# A minibinder on the strand edge and helices of a cyanophycin synthase-like domain

The surface this binder covered consisted of an exposed β-strand edge, the loop that follows it, and the faces of two neighbouring helices. It belongs to a cyanophycin synthase-like N-terminal domain-containing protein from Coriobacteriales. The 65-residue minibinder laid its first helix across the target helices and paired a short strand with the exposed edge, while its second and third helices reached the margins.

Target sequence: MPEILDIQKVSVGPRYVTARVRVADDAPLTTDQDLIGTTRIYNLMPEICDHVCLGDEGSTFKDAMPSTELPHLFEHVAVELMARSGIGGDISCGRTREVEDGDGRTFEVQLDCPDDVLTIGALSSAEWMMQWAFANDPDEPEPNVDATAQGLAQLVASLSEQPEESSGTEEAESEAGSDEAEDMTNTEDE

Starting binder sequence: NKAEIRFRIALIERILGLLKRAVEYDQEEFRKAAEEEERNKFRSVDAEIKALEELKKELEAELAQ

Predicted complex (target, then binder):
């Protein structure tokens, strides 16, 4: 199954994640070129129609959804997944812009990043859902949006419970001079 | 149950795939943010890959039971 959207680069910052996304040459560039795929996304998450759309002329995504670029639809799918996860409070709509190089099929999608794993997971899950919708493979089961959002939330929570104790701790310990107190022994104590 | 475990594994696999092929952390922006504080949870790609692979192994072991 050829990939309809290719996430070429994801730049993670402390406040935002920016993804460069390219629409495959043989994929529809805009939603009006594939009503079946667009309808499959609508049936999956009709709530995106109520998103405020900052990068579009309409006041909500409902006005844009019938005829907008696939990366713009992808942005709203990712935003909805993050919103349903419940992490980070109210998630603002993202922003999608075409990259200026004349290719006509490459866009940057910027999302608020309340948590890097959540946001990367929302991007990868949105790519999966877009692929399901527009490749329309009858052998692929329909994605479960709520389960995906809750799975992202669970994953973020699991990773927070097990912080990487990494590395430097050991060195610090072995050297920490507290040790002097050690002459105080290896009793731990404090 | 096994179906739920497979779903969680598939989610992790999609995230790992994106991390390995496309993700970079903007070190300059993180350096600027470090002055403000403890958002040190943003780590390198390799650290996130390791954490997710460890969790995936745990889930795979559960699935095999």

The structures and binding effects described here, however plausible, were computed and not measured. Each design was made from the best one so far, called the parent, and compared with it. Substitutions always refer to the binder.

## The first helix and its neighbours

The first design was R21M/L52I. Binder R21 had formed a salt bridge with target E127, and L52, in the third helix, had rested on target L155. After these substitutions, the binder showed parity with the parent in predicted affinity, and the parent was kept. M21 had no lasting contact, while I52 lay against target L159. The salt bridge therefore seemed dispensable, unless the new packing made up for it.

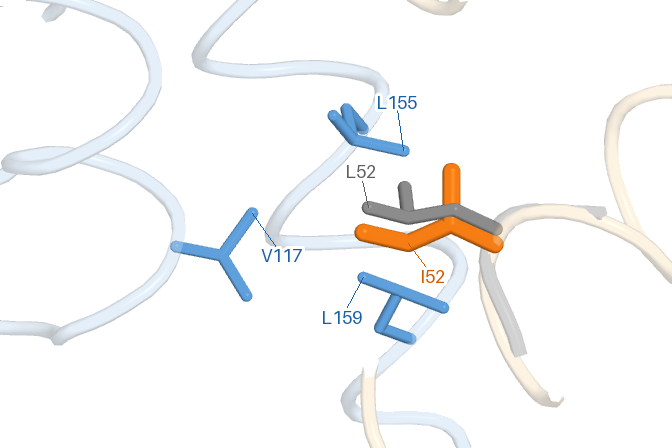
Binder L52I, with the old side chain in gray, the new one in orange, and target V117, L155 and L159 in blue. The close-ups each come from a single predicted structure, whose polar contacts are dashed; some don't hold up in repeat predictions, and the text doesn't count them.

In L18Q/A22M, the leucine had sat among target I7, V10, L123 and S124, and the alanine had touched target K9 while pairing its backbone with V10. Once the pair was introduced, the modelled interaction was undermined. M22 kept the alanine's contacts, Q18 lay against target I7, V10 and I120, and binder R21 swung from target E127 to D6. The likeliest cost was a polar amide in a greasy pocket, although neither substitution was tested alone.

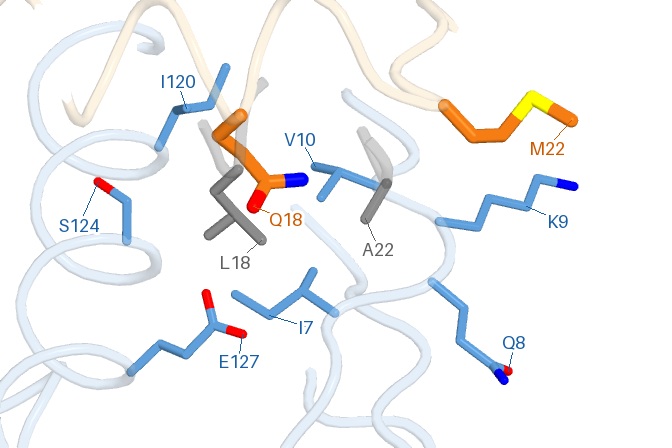
Binder L18Q/A22M beside target I7, K9, V10, I120 and S124.

F7Y added a hydroxyl to a ring that had leaned on target A147 and T148. Applied to the parent, it yielded a binder predicted to be equivalent, and was not kept. The pose shifted, with Y7 meeting target W128, N144 and A147 and hydrogen bonding to the N144 backbone. Binder R14 also gained a hydrogen bond to target S125. Such bonds may only have replaced ones previously made with water.

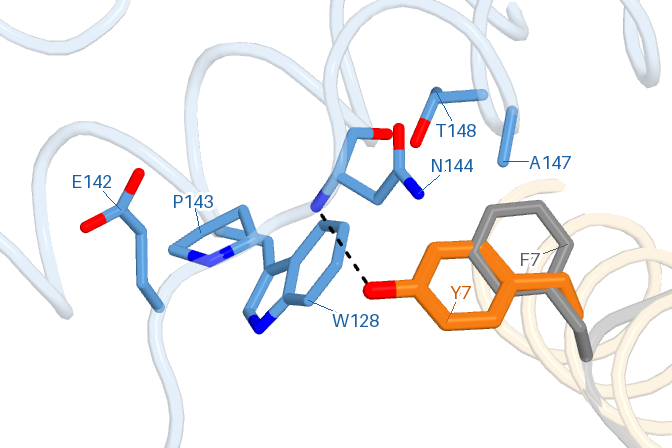
Binder F7Y with target W128, N144, A147 and T148.

F7V/L11A/V23Q changed three hydrophobic residues: F7 on target A147 and T148, L11 on target G151 and L152, and the strand residue V23 on target V10 and I120. After these substitutions, the binder showed a large loss in predicted affinity. In a shifted pose, V7 reached only target A147, and neither A11 nor Q23 held a stable contact. Thinning the packing on both helix and strand probably explained the loss, though the share of each substitution was unclear.

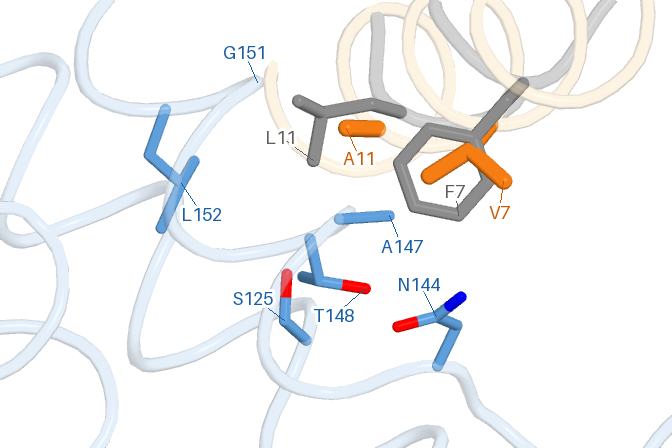
Binder F7V/L11A opposite target A147, T148, G151 and L152.

L11F/R14N enlarged the leucine over target G151 and L152 and shortened an arginine that had lain against target W128. With both in place, the interaction was predicted to weaken. F11 reached the same residues as the leucine, while N14 left W128 and made a backbone hydrogen bond to target S124. Uncovering the tryptophan may have hurt, or the larger ring may have crowded binder F7, which lost its contact with target T148.

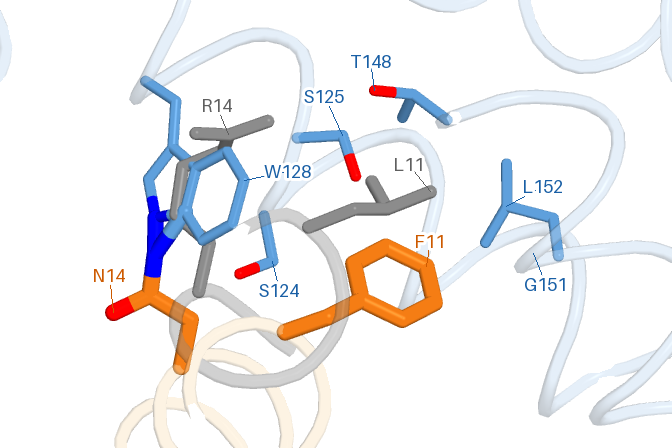
Binder L11F/R14N near target S124, W128, G151 and L152.

R14Y/L55M replaced the same arginine on target W128, along with a third-helix leucine that had only grazed target L155 and S158. The pair yielded what was computed to be a looser binder. Y14 still lay on W128, and M55 settled against target L155, S158 and L159, so the contacts did not explain the loss. Both designs lacking R14 had fared worse, which suggested a preference for arginine, but each carried another substitution.

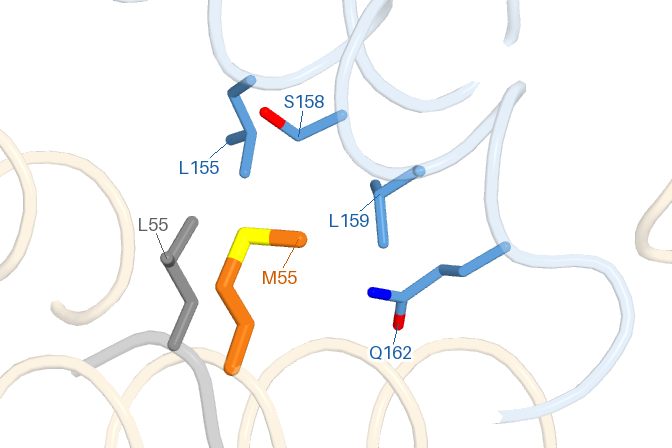
Binder L55M with target L155, S158, L159 and Q162.

L11I changed only the branching of the side chain facing target G151 and L152. After this substitution, predicted affinity was level with that of the parent, which remained the starting design. I11 touched G151 alone, binder R14 gained contact with target S124, and binder L19 left target I120. The exact shape of leucine was apparently not essential here.

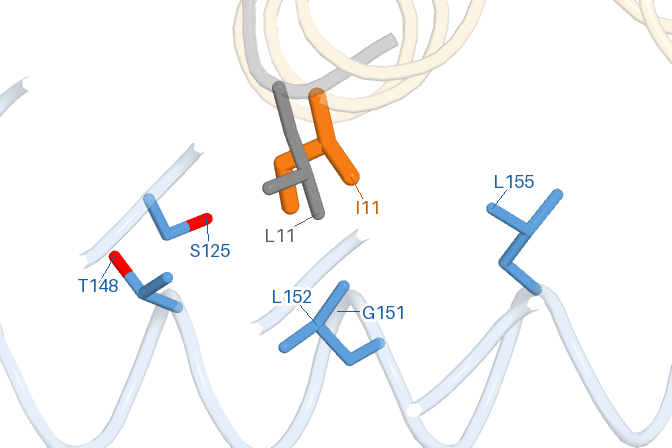
Binder L11I among target S125, T148, G151, L152 and L155.

## The strand edge and the rim

R8M/E24T/F30Y spanned the interface. R8 had touched and hydrogen bonded to target Q154. E24 had lain against target K9 while pairing its backbone with V10 and V12, and F30 had covered target V12, G13 and P14. Once these substitutions were made, the predicted interaction was strengthened, and this design became the parent.

M8 now rested on target G151 and L155, T24 kept the strand pairing, and Y30 stayed on target G13 and P14 while hydrogen bonding to the G13 backbone. Methionine suits a nonpolar helix face, threonine favors β structure, and tyrosine can satisfy an exposed backbone group. Any of these could have contributed.

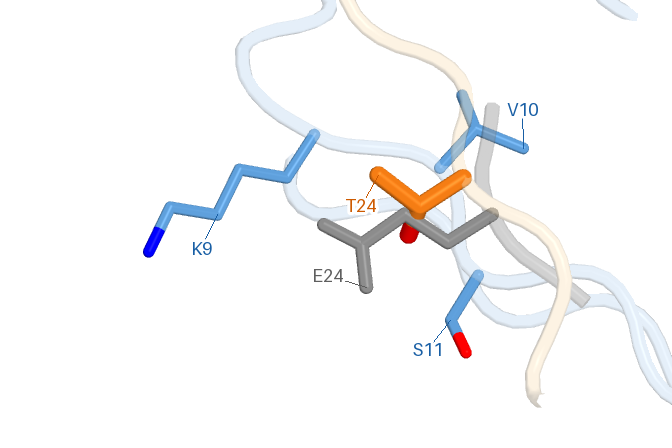
Binder E24T alongside target K9, V10 and S11.

E4Q/R43P altered a first-helix glutamate with no lasting target contact and a loop arginine that had formed a salt bridge with target D116. Applied to the parent, the pair yielded a binder predicted to be tighter, and both were carried forward. The pose shifted, Q4 still had no regular partner, and P43 only brushed D116. These contacts did not account for the gain. Proline may have stiffened the loop, but its effect was not isolated.

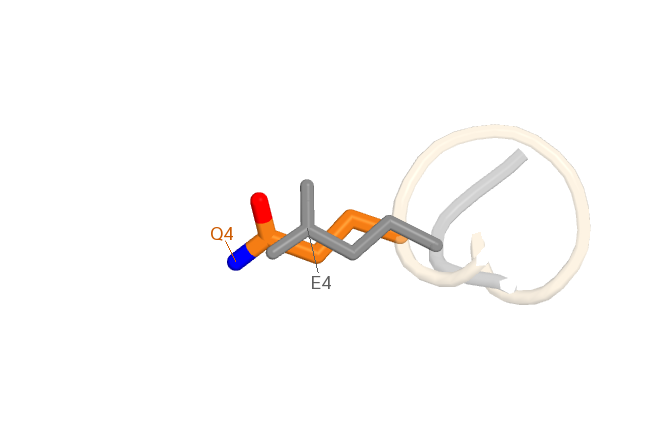
Binder E4Q, with no target residue near enough to be drawn.

R39K exchanged one positive loop residue for another, where the arginine had lain on target P14 and hydrogen bonded to its backbone. After the exchange, the binder showed a loss in predicted affinity. K39 made no persistent contact with the target. Since the charge was unchanged, the reach and hydrogen-bonding geometry of the flat guanidinium group were probably what mattered.

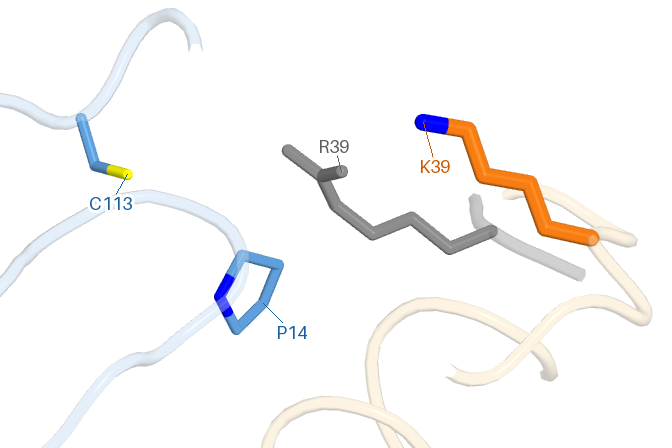
Binder R39K with target P14 and C113.

F7V/Y30L/E48V removed the ring on target A147 and T148, the tyrosine on target G13 and P14, and a glutamate close to the like charge of target D116. With all three made, the modelled interaction stayed about as strong as in the parent, which was retained. In a shifted pose, V7 touched target A147, while L30 and V48 merely skimmed target P14 and V117, respectively. Binder Q4 gained a hydrogen bond to target Q154. Relief of charge repulsion may have offset the lost packing, or the two rings may have contributed little.

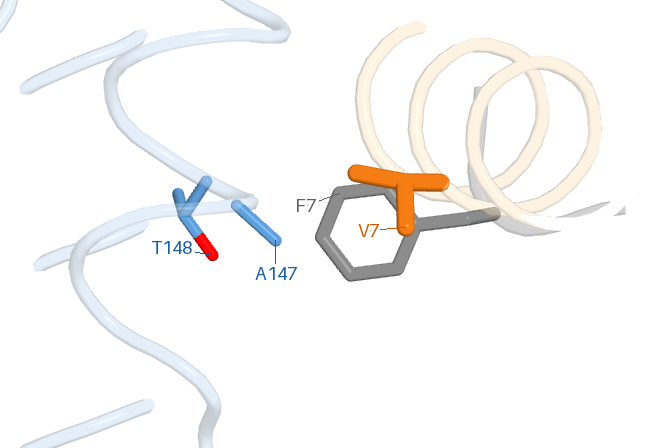
Binder F7V facing target A147 and T148.

F7M/L18F/Y25Q again changed the residue over target A147 and T148. In this parent, L18 had filled the pocket formed by target I7, V10, I120 and S124, and Y25 had lain on target V12 and D116, hydrogen bonding to the aspartate. Together the substitutions yielded a far looser binder in the prediction.

M7 kept the old contacts and F18 reached target L123 and E127 as well, but the pose moved. Q25 scarcely met target V12, and binder Y30 lost its bond to target G13. Losing the Y25 ring, overfilling the pocket, or both, seemed the likely cause. The broader contact made by F18 was no guarantee of a better fit.

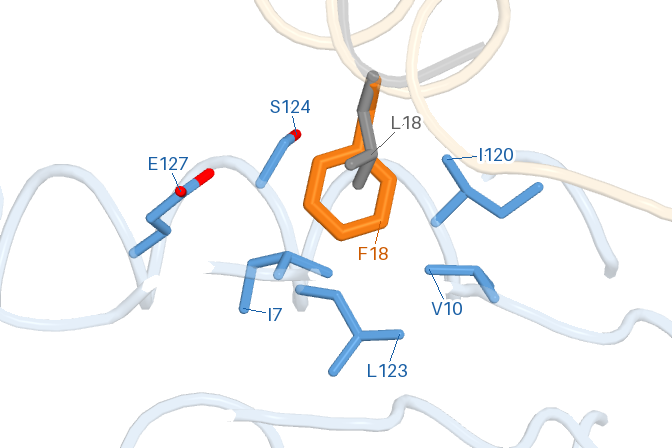
Binder L18F amid target I7, V10, I120, L123, S124 and E127.

E38Y replaced a loop glutamate that had formed a salt bridge with target R15. After this substitution, predicted affinity fell below the parent's. Y38 found no stable partner, the pose shifted, and binder L52 came away from target L155. Binder E37 took over the pairing with R15 without rescuing the design, suggesting that the original bridge had helped to position the binder.

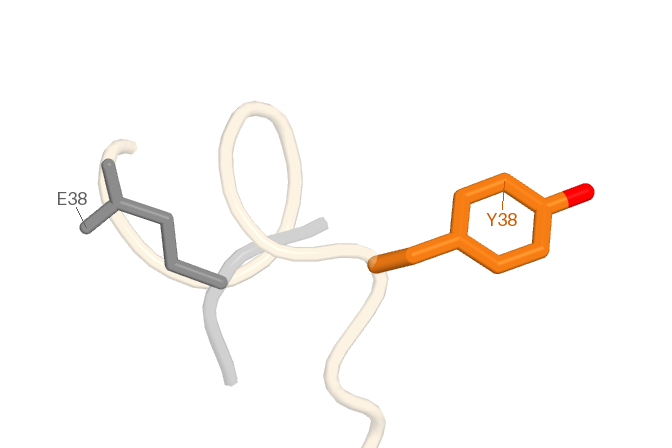
Binder E38Y, with the old binder laid onto the new pose and no target residue close enough to be drawn.

V23L/A51L enlarged the strand valine on target V10 and a third-helix alanine that had just reached target L159 and Q162. Once both were made, the computed interaction was severely undermined. L51 lay against L159, but the pose changed and L23 had no consistent contact. Binder T24 lost its backbone pairing with target V12, and binder Y25 left target D116.

This partial unzipping pointed toward position 23, where a compact β-branched residue would support the strand. The earlier design containing V23Q agreed with that reading, although neither replacement was made alone.

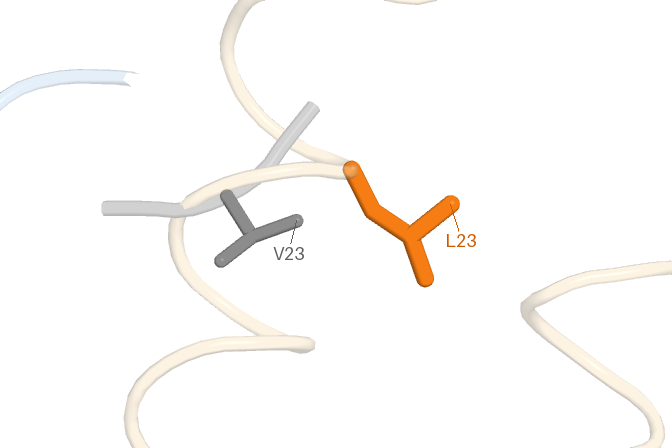
Binder V23L, shown with the old binder superposed on the new pose and no target residue within drawing distance.

## Along the first helix to the start of the strand

L11N put a small amide in place of the leucine on target G151 and L152. Applied alone, it yielded a binder expected to be tighter, which became the parent. N11 still touched L152 and now hydrogen bonded to target S125 and the backbone of T148. The site had looked hydrophobic from the leucine's contacts, yet it held polar groups that the side chains of leucine, isoleucine, alanine and phenylalanine could not satisfy. Asparagine probably gained by pairing with them while keeping some packing.

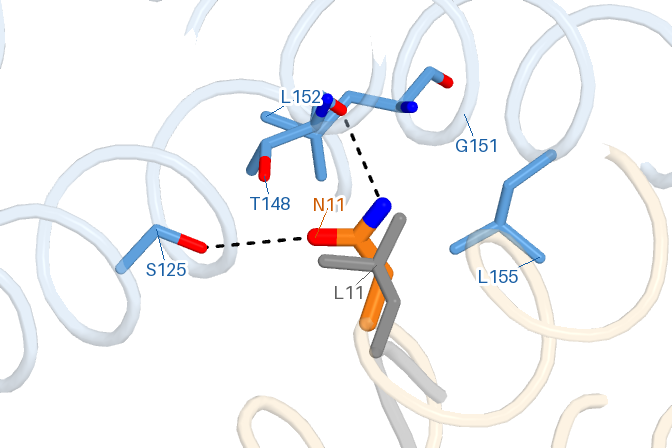
Binder L11N with target S125, T148, G151, L152 and L155.

Q4K/A22K introduced lysines where Q4 had lightly touched target Q154 and where A22 had met target K9 and paired with V10. After these substitutions, predicted affinity matched the parent's, and neither was kept. K4 remained marginal. K22 preserved the backbone pairing, formed a salt bridge with target D6 and hydrogen bonded to the backbone of target I7. Binder R21 lost those same two side-chain interactions, so the lysine seemed simply to have taken over its neighbour's partners.

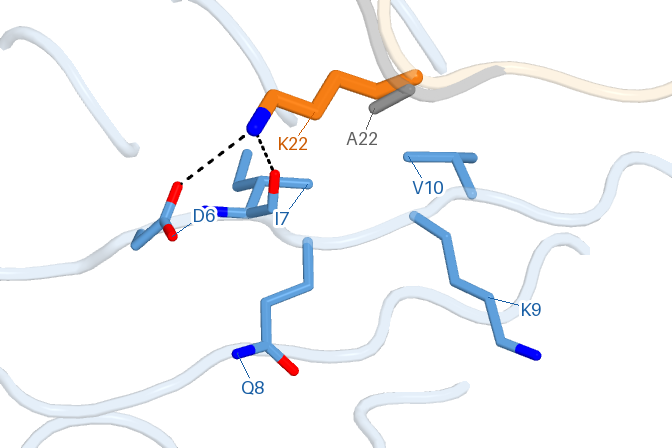
Binder A22K beside target D6, I7, Q8, K9 and V10.

## The interface as a whole

The best design carried E4Q/R8M/L11N/E24T/F30Y/R43P. It was predicted to bind far better than the starting design, and its interface was modelled with confidence.

Final binder sequence: NKAQIRFMIANIERILGLLKRAVTYDQEEYRKAAEEEERNKFPSVDAEIKALEELKKELEAELAQ

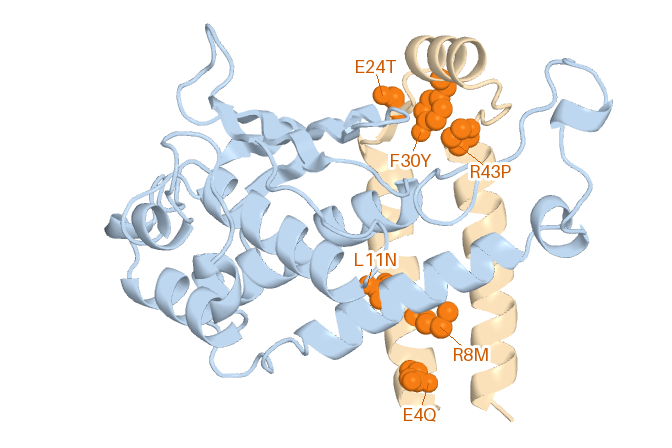
The final complex, with the target in pale blue, the binder in pale orange, and side chains that differ from the start as orange spheres.

The predictions favored a binder whose residues 22 to 26 paired through their backbone with target V10 and V12, with valine at 23 and tyrosine at 25 reaching target V10 and D116, respectively. On the first helix, they favored leucine at 18 in the hydrophobic pocket, arginine at 14 against target W128, and asparagine at 11 to meet target S125 and the T148 backbone. Binder I12 and I15 supplied further packing but were never varied. Glutamine at 4, methionine at 8, threonine at 24, tyrosine at 30 and proline at 43 were favored only in combinations.

The cleanest evidence came from single substitutions, which supported binder N11, along with E38 for target R15 and R39 for target P14. Binder position 7 appeared tolerant, and a lysine at 22 that competed with R21 brought no evident benefit. The predictions argued against giving up the loop contacts at 38 and 39 and, with the caution due to combined substitutions, against a polar or bulky residue at 18, replacing R14 or V23, or removing the ring at 25.